# Minibinder design against an Enterobacteriaceae outer membrane protein

The target is an outer membrane protein from Enterobacteriaceae, and the sequence used here may represent a single domain. The binding site runs along a beta strand near its N terminus and includes a few neighbouring residues.

Target sequence: MPGNSAWGGRVTLTLTKLFTPNIKGDMGFVYQGPFERGNQDVKRGNEFQWNTQVRYMFSDLPLDLGLESAYSNNASGTKKLSNGSVINNHSGTTEWVVGPSFNIAVDSLKLWFGAGAFFPVMQEAKSPTKMEDVRWEFKIGKTW

Starting minibinder, 63 residues: KITLVPRFEFKDADGNELTLILKIEIDTDDPDYPSVTIELRIYNADGTVIFSATLEIAFFRER

The two are predicted to dock like this:
């Protein structure tokens, strides 16, 4: 009862299937959140994520093209006040973006590059802070 | 940490050879983050992964 920390749980599921030698699909789910109130009687909102993509991988080029969808929902948290009341802290968010992406490898340099553009199809935030319009992502990595 | 990795050989409906590898892992090395992970991978005869799935159930302690 006087514990200062909260236990929580997470379930993660990922699936990958190669439909043809050139077409791969991926799907992922995450659900997590606390079982109990933590410090200062705050219970964080639960988080749900659902990501999926389909990628085309060229046979003759070190290139793949993808169409990706990413959905996330973070429920608002609550706080228990000293008088016993439970109030919503209005921290919840929802975002759903969809967009194209690519990855390309430069074998002579042992490098790969990726980029994508992600367009919101749904965005909701409880705060008046800014919402994203289009998210650009750039990645670089090294192969060994 | 306890890890089990059974392996199975079988054929699909078309007679192609397939290998299924199941990995079951129970990780309690960090008492604040115990987890169980079940991973399944199916390989074709060429060694390519044609299907995979991973389920993780974890518990965490916030401080």
């Amino acid at each position: 009862m006087p514990g200062n920390s909260a236990w929580g749980g997470r379930v993660t599921l990922t699936l990958t299937k190669l439909f043809t030698p050139n077409i791969k699909g991926d799907m992922g789910f995450v659900y997590q959140g606390p079982f109990e109130r933590g410090n200062q009687d705050v219970k964080r909102g639960n988080e749900f994520q659902w990501n999926t993509q389909v990628r085309y991988m060229f046979s003759d080029l070190p290139l793949d093209l993808g169409l990706e969808s990413a959905y996330s929902n973070n429920a608002s948290g609550t706080k228990k006040l000293s008088n016993g009341s439970v109030i919503n802290n209005h921290s919840g968010t929802t975002e759903w973006v969809v967009g194209p992406s690519f990855n390309i490898a430069v074998d002579s340099l042992k490098l790969w590059f990726g980029a994508g553009a992600f367009f919101p199809v749904m965005q909701e935030a409880k705060s008046p802070t800014k919402m994203e319009d289009v998210r650009w992502e750039f990645k670089i990595g090294k192969t060994w | 940490k306890i890890t089990l990795v059974p392996r199975f050989e079988f054929k699909d409906a078309d007679g192609n050879e397939l290998t299924l590898i199941l990995k079951i892992e129970i990780d309690t090395d960090d008492p604040d983050y115990p987890s169980v992970t079940i991973e399944l991978r199916i390989y074709n005869a060429d060694g390519t992964v044609i299907f995979s799935a991973t389920l993780e159930i974890a518990f965490f302690r916030e401080r």

All structures and binding outcomes described here are computed predictions, not measurements.

In the starting design, the binder's fourth strand lies antiparallel to the target strand. Its even-numbered residues from Ile50 to Glu62 form backbone hydrogen bonds along the target from Leu18 to Ala6. Between them, binder Phe51 rests against target Lys17, Leu55 against target Leu13, Phe59 against target Trp7 and Phe35, and Arg61 against target Trp7.

Each step applies substitutions to the current lead, meaning the best binder so far, and is compared with it. Substitutions always belong to the binder, and target residues are labelled as such.

## Step 1: Leu55Lys, Arg61Tyr

With Leu55Lys and Arg61Tyr, predicted binding is greatly reduced. In the starting design these fourth-strand residues lie against target Leu13 and Trp7, respectively, but the variant cannot be placed reliably. Putting a charge beside a target leucine plausibly costs hydrophobic contact, although either substitution could be responsible. The starting design remains the current lead.

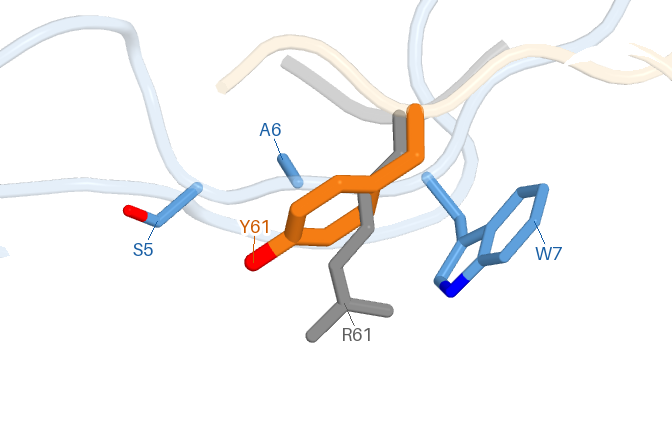
Binder Arg61Tyr, with the old side chain in gray and the new one in orange, beside target Ser5, Ala6 and Trp7 in blue. Dashes in these pictures mark polar contacts in a single prediction; only those that persist from model to model count as bonds in the text.

## Step 2: Phe51Tyr, Ala53Lys, Leu55Gln, Ala58Asp

Combining Phe51Tyr, Ala53Lys, Leu55Gln and Ala58Asp makes the modelled interaction much weaker, and no dependable bound arrangement emerges. The first three add polarity to the face that meets target Lys17, Leu15 and Leu13, which may suit the two leucines poorly. Ala58 pairs with the backbone of target Arg10, and aspartate, despite its complementary charge, is a poor strand former. None is kept.

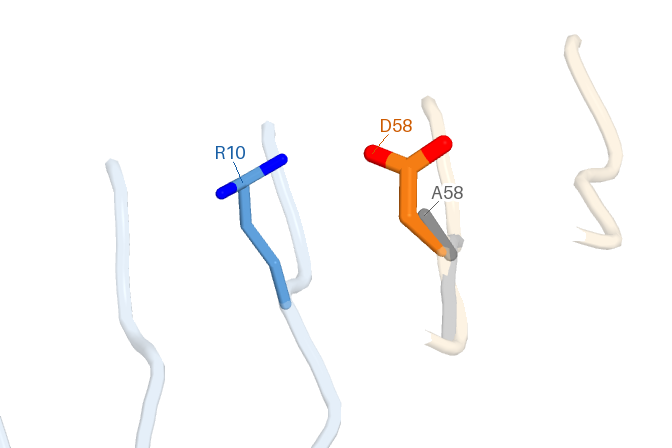
Binder Ala58Asp beside target Arg10.

## Step 3: Pro31Phe, Ser52Tyr, Ala58Glu, Phe59Arg

Pro31Phe, Ser52Tyr, Ala58Glu and Phe59Arg together sharply reduce predicted binding. In the current lead, loop residue Pro31 grazes target Trp7, while Ser52 and Ala58 pair with target Thr16 and Arg10. Replacing Phe59 with a charged residue may disrupt packing against target Trp7 and Phe35, but the variant's position is too uncertain to confirm this. The set is dropped.

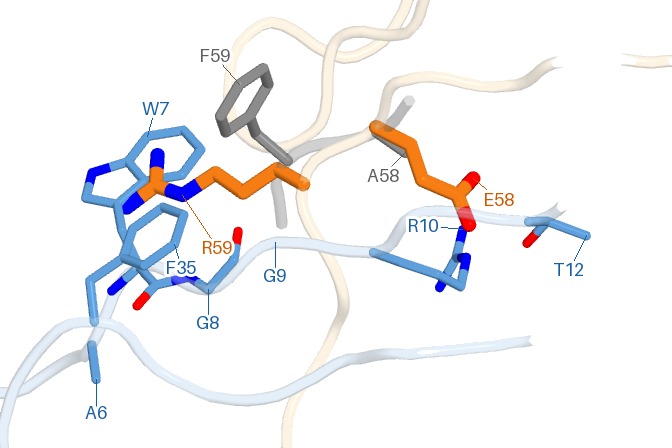
Binder Phe59Arg and Ala58Glu, laid onto the earlier design's pose, near target Trp7, Arg10 and Phe35.

## Step 4: Ile57Leu, Ala58Ser, Phe59Thr, Arg63Lys

After Ile57Leu, Ala58Ser, Phe59Thr and Arg63Lys, the modelled interaction gets weaker. Leu57 sits more closely against target Val11, Ser58 retains the backbone bond to target Arg10, and Lys63 only brushes target Ser5. The smaller Thr59 still reaches target Phe35, but both it and binder Pro34 lose their packing against target Trp7. That loss may outweigh the gain at position 57, and the current lead stands.

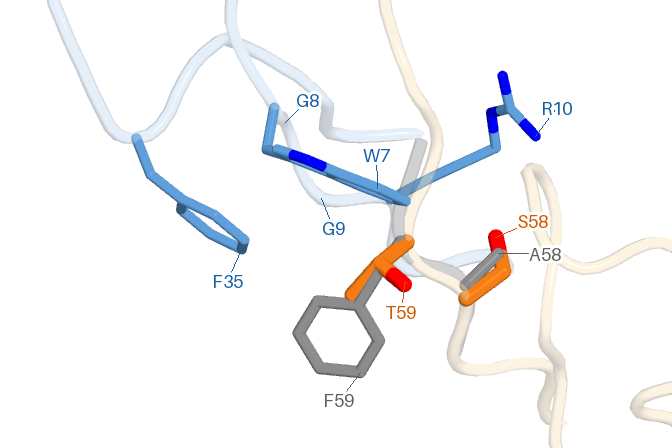
Binder Phe59Thr and Ala58Ser with target Trp7, Arg10 and Phe35.

## Step 5: Ala53Arg, Ile57Gln, Phe60Asp, Arg61Lys

The substitutions Ala53Arg, Ile57Gln, Phe60Asp and Arg61Lys leave predicted binding far lower, with no trustworthy placement. Phe60 normally covers target Gly8, Gly9 and Arg10. Glycines leave the backbone exposed for a flat ring to lie on, a role aspartate is unlikely to fill. The other changes put polar groups near target Leu15 and Val11 and alter a partner of target Trp7, so the cause may be shared. All are discarded.

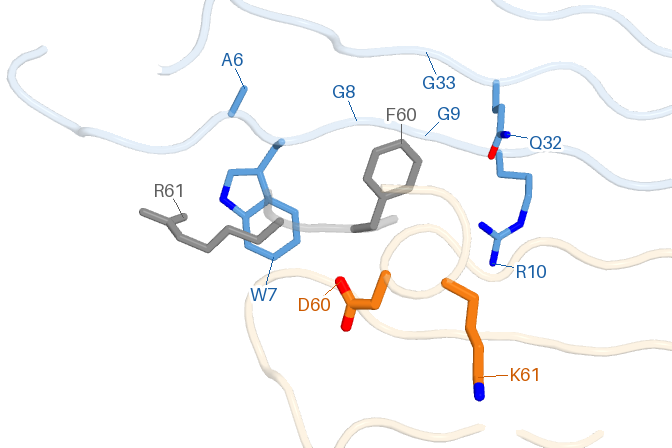
Binder Phe60Asp and Arg61Lys, superimposed on the earlier design's pose, near target Trp7, Gly8, Gly9 and Arg10.

## Step 6: Pro6Arg, Lys23Arg

With Pro6Arg and Lys23Arg, predicted binding is improved. These positions, in the binder's first and second strands, have no persistent target contact before or after, so direct contacts do not explain the gain. Removing a proline from a strand may help the binder's own sheet form, though the two substitutions are not tested separately. Both enter the current lead.

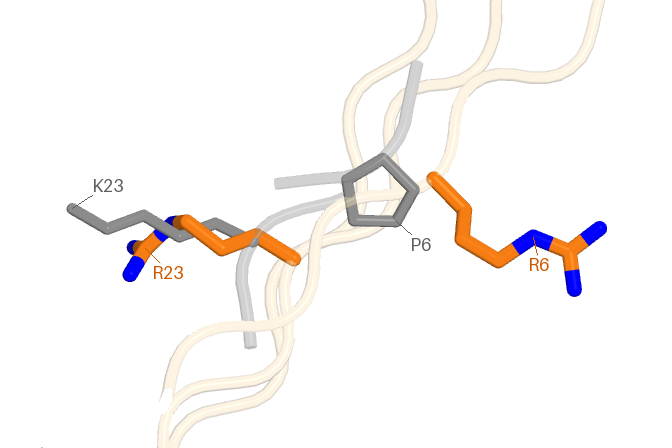
Binder Pro6Arg and Lys23Arg, with no target residue close enough to draw.

## Step 7: Val49Tyr, Ala58Gln, Phe59Ser, Arg61Met

Val49Tyr, Ala58Gln, Phe59Ser and Arg61Met weaken the modelled interaction. Gln58 adds a hydrogen bond to target Arg10, Met61 spreads across target Ser5, Ala6 and Trp7, and loop residue Tyr49 stays peripheral. Ser59 keeps contact with target Trp7 but loses target Phe35. The new contacts may fail to compensate for that lost hydrophobic packing, and the variant is set aside.

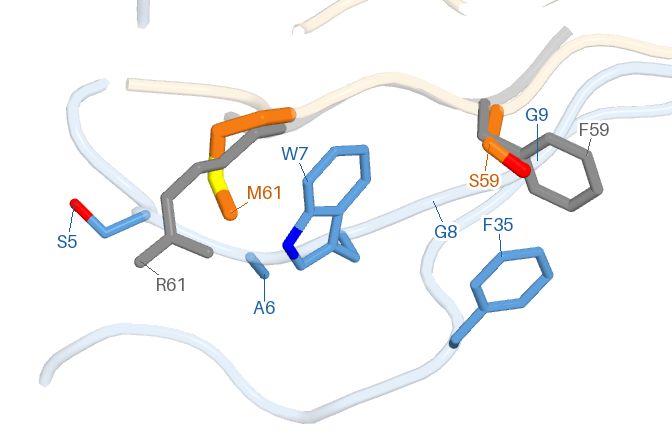
Binder Arg61Met and Phe59Ser with target Ser5, Ala6, Trp7 and Phe35.

## Step 8: Leu55Thr, Phe60Leu, Arg61Gln, Glu62Lys

Introducing Leu55Thr, Phe60Leu, Arg61Gln and Glu62Lys causes a large fall in predicted binding. Leu60 retains target Gly8 but no longer covers target Gly9 and Arg10. Charge reversal at position 62 removes a salt bridge to target Arg44 and hydrogen bonds to target Asn4, Ser5 and Ala6, leaving the lysine against target Ser5 and Trp7.

These losses seem the likeliest causes, since Thr55 remains a light contact and Gln61 still meets target Trp7, although binder Pro34 also leaves that tryptophan. Nothing carries forward.

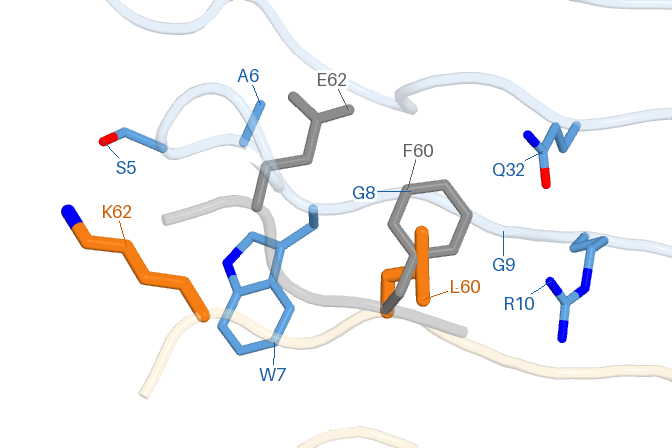
Binder Phe60Leu and Glu62Lys along target Ser5 to Arg10.

## Step 9: Thr48Ile, Arg63Asn

Thr48Ile and Arg63Asn leave predicted binding essentially unchanged. Both lie in loops at the ends of the interface. Position 48 skims target Leu18 with either side chain, while position 63 shifts its faint contact from target Gly3 and Asn4 to target Asn4 and Ser5. Such marginal contacts probably contribute little, and the current lead is retained.

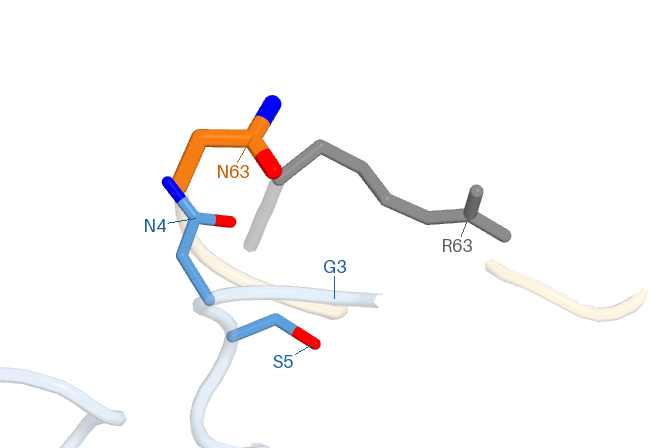
Binder Arg63Asn near target Gly3, Asn4 and Ser5.

## Step 10: Leu55Ile, Ile57Gln, Ala58Arg, Phe59Tyr

When Leu55Ile, Ile57Gln, Ala58Arg and Phe59Tyr are combined, the modelled interaction gets weaker. Ile55 settles against target Val11, Gln57 makes only light contact, and Tyr59 keeps both target Trp7 and Phe35. Arg58 preserves backbone pairing but brings a positive charge close to target Arg10. Repulsion there is a reasonable explanation, though it is not isolated. The current lead stays.

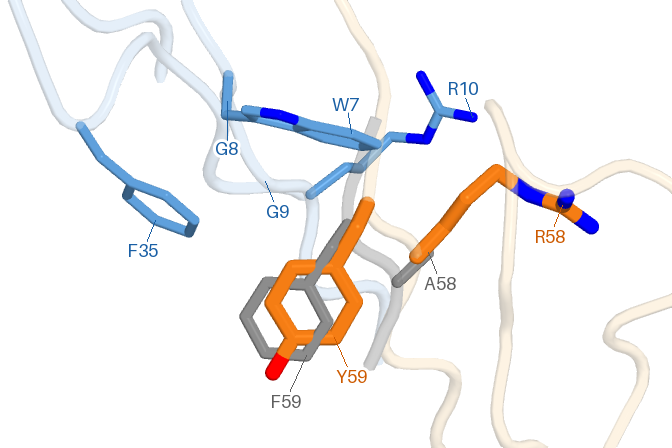
Binder Phe59Tyr and Ala58Arg with target Trp7, Arg10 and Phe35.

## Step 11: Tyr33Phe, Phe59Ser, Phe60Asn, Arg61Glu

The variant carrying Tyr33Phe, Phe59Ser, Phe60Asn and Arg61Glu has much weaker predicted binding. Tyr33, in the third strand, only grazes target Arg10 beforehand, whereas residues 59 to 61 cover target Trp7 to Arg10 and Phe35. Exchanging two adjacent rings for small polar groups probably strips away much of that packing, but no reliable complex is available to inspect. The variant is dropped.

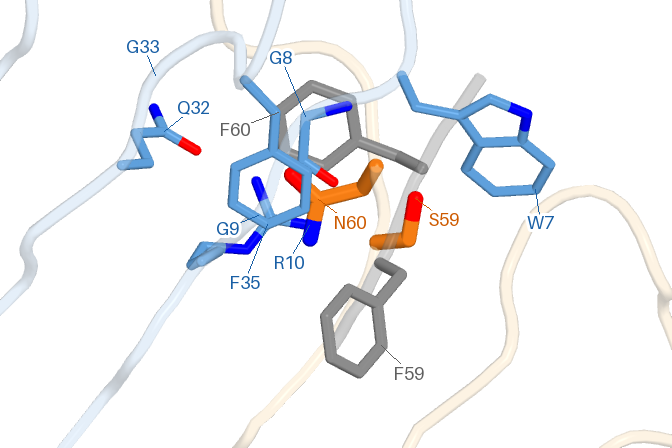
Binder Phe60Asn and Phe59Ser, laid onto the earlier design's pose, near target Trp7, Gly8, Gly9, Arg10 and Phe35.

## Step 12: Thr54Ser, Ala58Pro

Thr54Ser and Ala58Pro greatly weaken the modelled interaction. Both positions retain backbone bonds, to target Thr14 and Arg10 respectively, and Pro58 also rests against that arginine. Elsewhere, binder Ile57 gains packing with target Val11 and Pro34 loses it with target Trp7. These shifts hardly explain so large a drop. Proline lacks an amide hydrogen and may strain the paired strand. Neither substitution is kept.

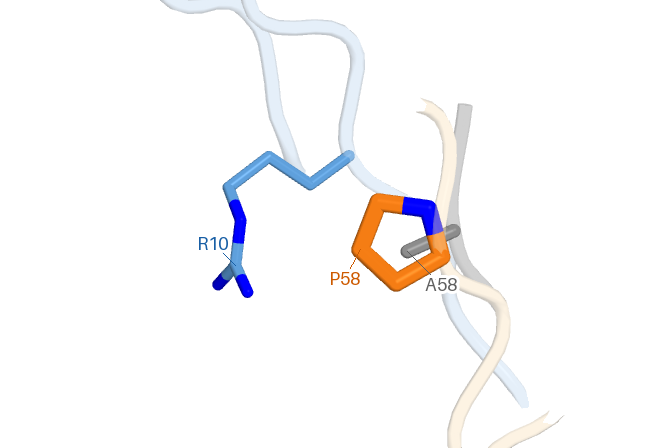
Binder Ala58Pro beside target Arg10.

## Step 13: Pro34Lys, Val49Glu, Phe59Ile, Arg63Asn

After Pro34Lys, Val49Glu, Phe59Ile and Arg63Asn, the modelled interaction gets stronger. Lys34, in the third strand, and Ile59 both give up packing against target Trp7, but Ile59 holds target Phe35, and binder Glu56 gains a salt bridge to target Arg10. Glu49 and Asn63 remain peripheral.

Step 4 loses the same tryptophan contacts, so that loss alone need not be harmful. Isoleucine may suit target Phe35 better than threonine because it is more hydrophobic, though no single substitution can be credited. All four join the current lead.

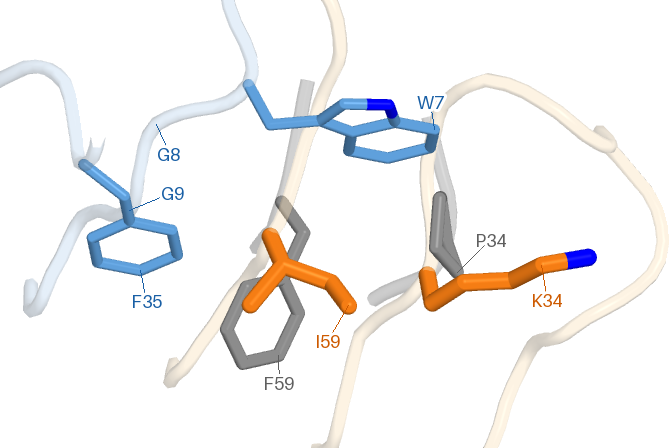
Binder Phe59Ile and Pro34Lys with target Trp7, Gly8, Gly9 and Phe35.

## Step 14: Ile2Arg, Thr3Val, Leu4Val, Leu22Ile

With Ile2Arg, Thr3Val, Leu4Val and Leu22Ile, predicted binding stays about level. These first- and second-strand positions make no lasting contact with the target in either version, which is consistent with their apparent tolerance. They are not carried forward.

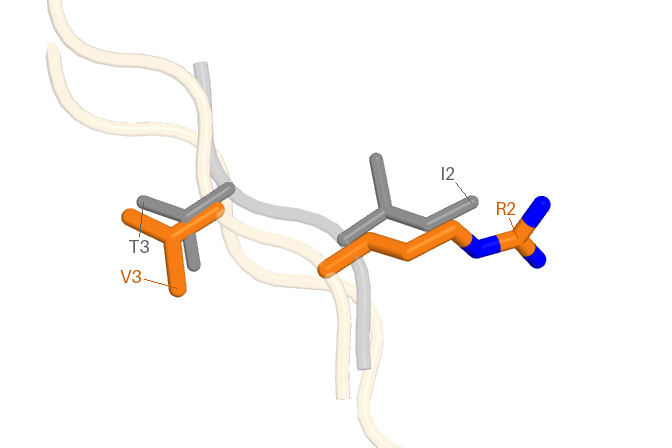
Binder Ile2Arg and Thr3Val, with no target residue near enough to show.

## Step 15: Leu55Glu, Phe60Tyr

Pairing Leu55Glu with Phe60Tyr reduces predicted binding. Glu55, like the leucine, lightly contacts target Val11, Thr12 and Leu13, but places a charge by a largely hydrophobic patch. Tyr60 keeps its backbone bond and covers target Gly8 and Gly9, yet loses packing against target Arg10. Either change could account for the decline, and neither is adopted.

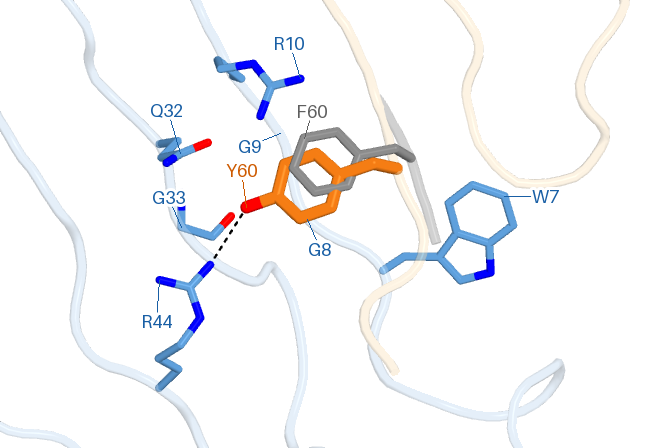
Binder Phe60Tyr near target Gly8, Gly9, Arg10, Gln32 and Arg44.

## Step 16: Ile50Phe, Leu55Val, Glu56Pro, Asn63Asp

Ile50Phe, Leu55Val, Glu56Pro and Asn63Asp make the modelled interaction far weaker. Pro56 keeps a backbone bond to target Thr12 and leans against it, but the salt bridge to target Arg10 disappears, as does binder Tyr33's packing on that arginine. Phe50 pairs with target Leu18 without the isoleucine's side-chain packing, and Val55 remains a light contact. New hydrogen bonds from Asp63 to target Ser5 apparently cannot offset these losses and possible strain from proline. The current lead is unchanged.

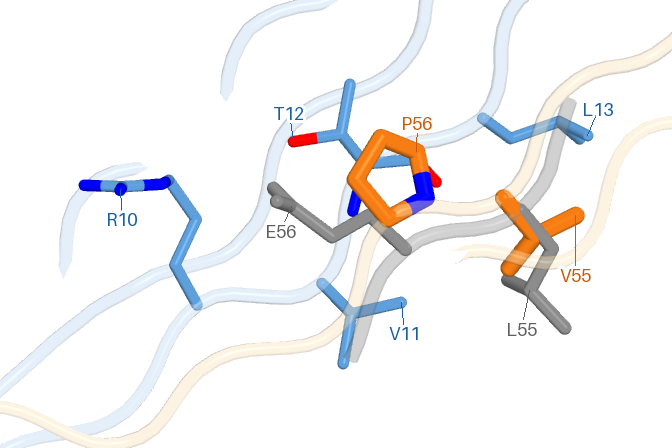
Binder Glu56Pro and Leu55Val along target Arg10 to Leu13.

## The resulting design

The best design overall comes from step 13 and carries Pro6Arg, Lys23Arg, Pro34Lys, Val49Glu, Phe59Ile and Arg63Asn. Its predicted binding is greatly improved over the start, and its interface is modelled with confidence.

Final sequence: KITLVRRFEFKDADGNELTLILRIEIDTDDPDYKSVTIELRIYNADGTEIFSATLEIAIFREN

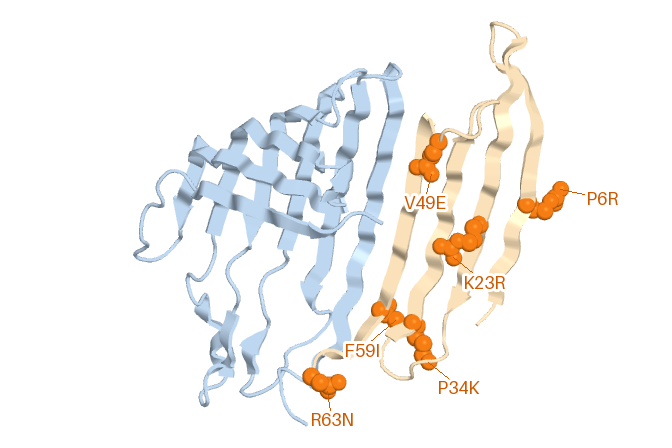
The whole final complex, with the target in pale blue, the binder in pale orange and side chains that differ from the start as orange spheres.

## What this target wants from a binder

The predictions favor a regular strand whose even positions from 50 to 62 pair with the target backbone from Leu18 to Ala6. Hydrophobic side chains accompany that pairing: binder Ile50 on target Leu18, Phe51 on target Lys17, Ile57 on target Val11 and Ile59 on target Phe35. Position 59 appears to need hydrophobic character more than a ring.

They also favor phenylalanine at 60 over target Gly8, Gly9 and Arg10, arginine at 61 against target Trp7, and glutamates at 56 and 62 opposite target Arg10 and Arg44. Binder Tyr33 adds packing and a hydrogen bond to target Arg10. Leu55 and Ala58 are worth retaining, since every variant replacing either has lower predicted binding.

The predictions disfavor proline within the pairing strand, positive charge at 58 or 62, and small polar or charged residues at 55, 59 and 60. Loop positions 48 and 63 look tolerant, and changes in the supporting strands can help without touching the target. Because every step combines substitutions, these preferences for individual positions remain inferences.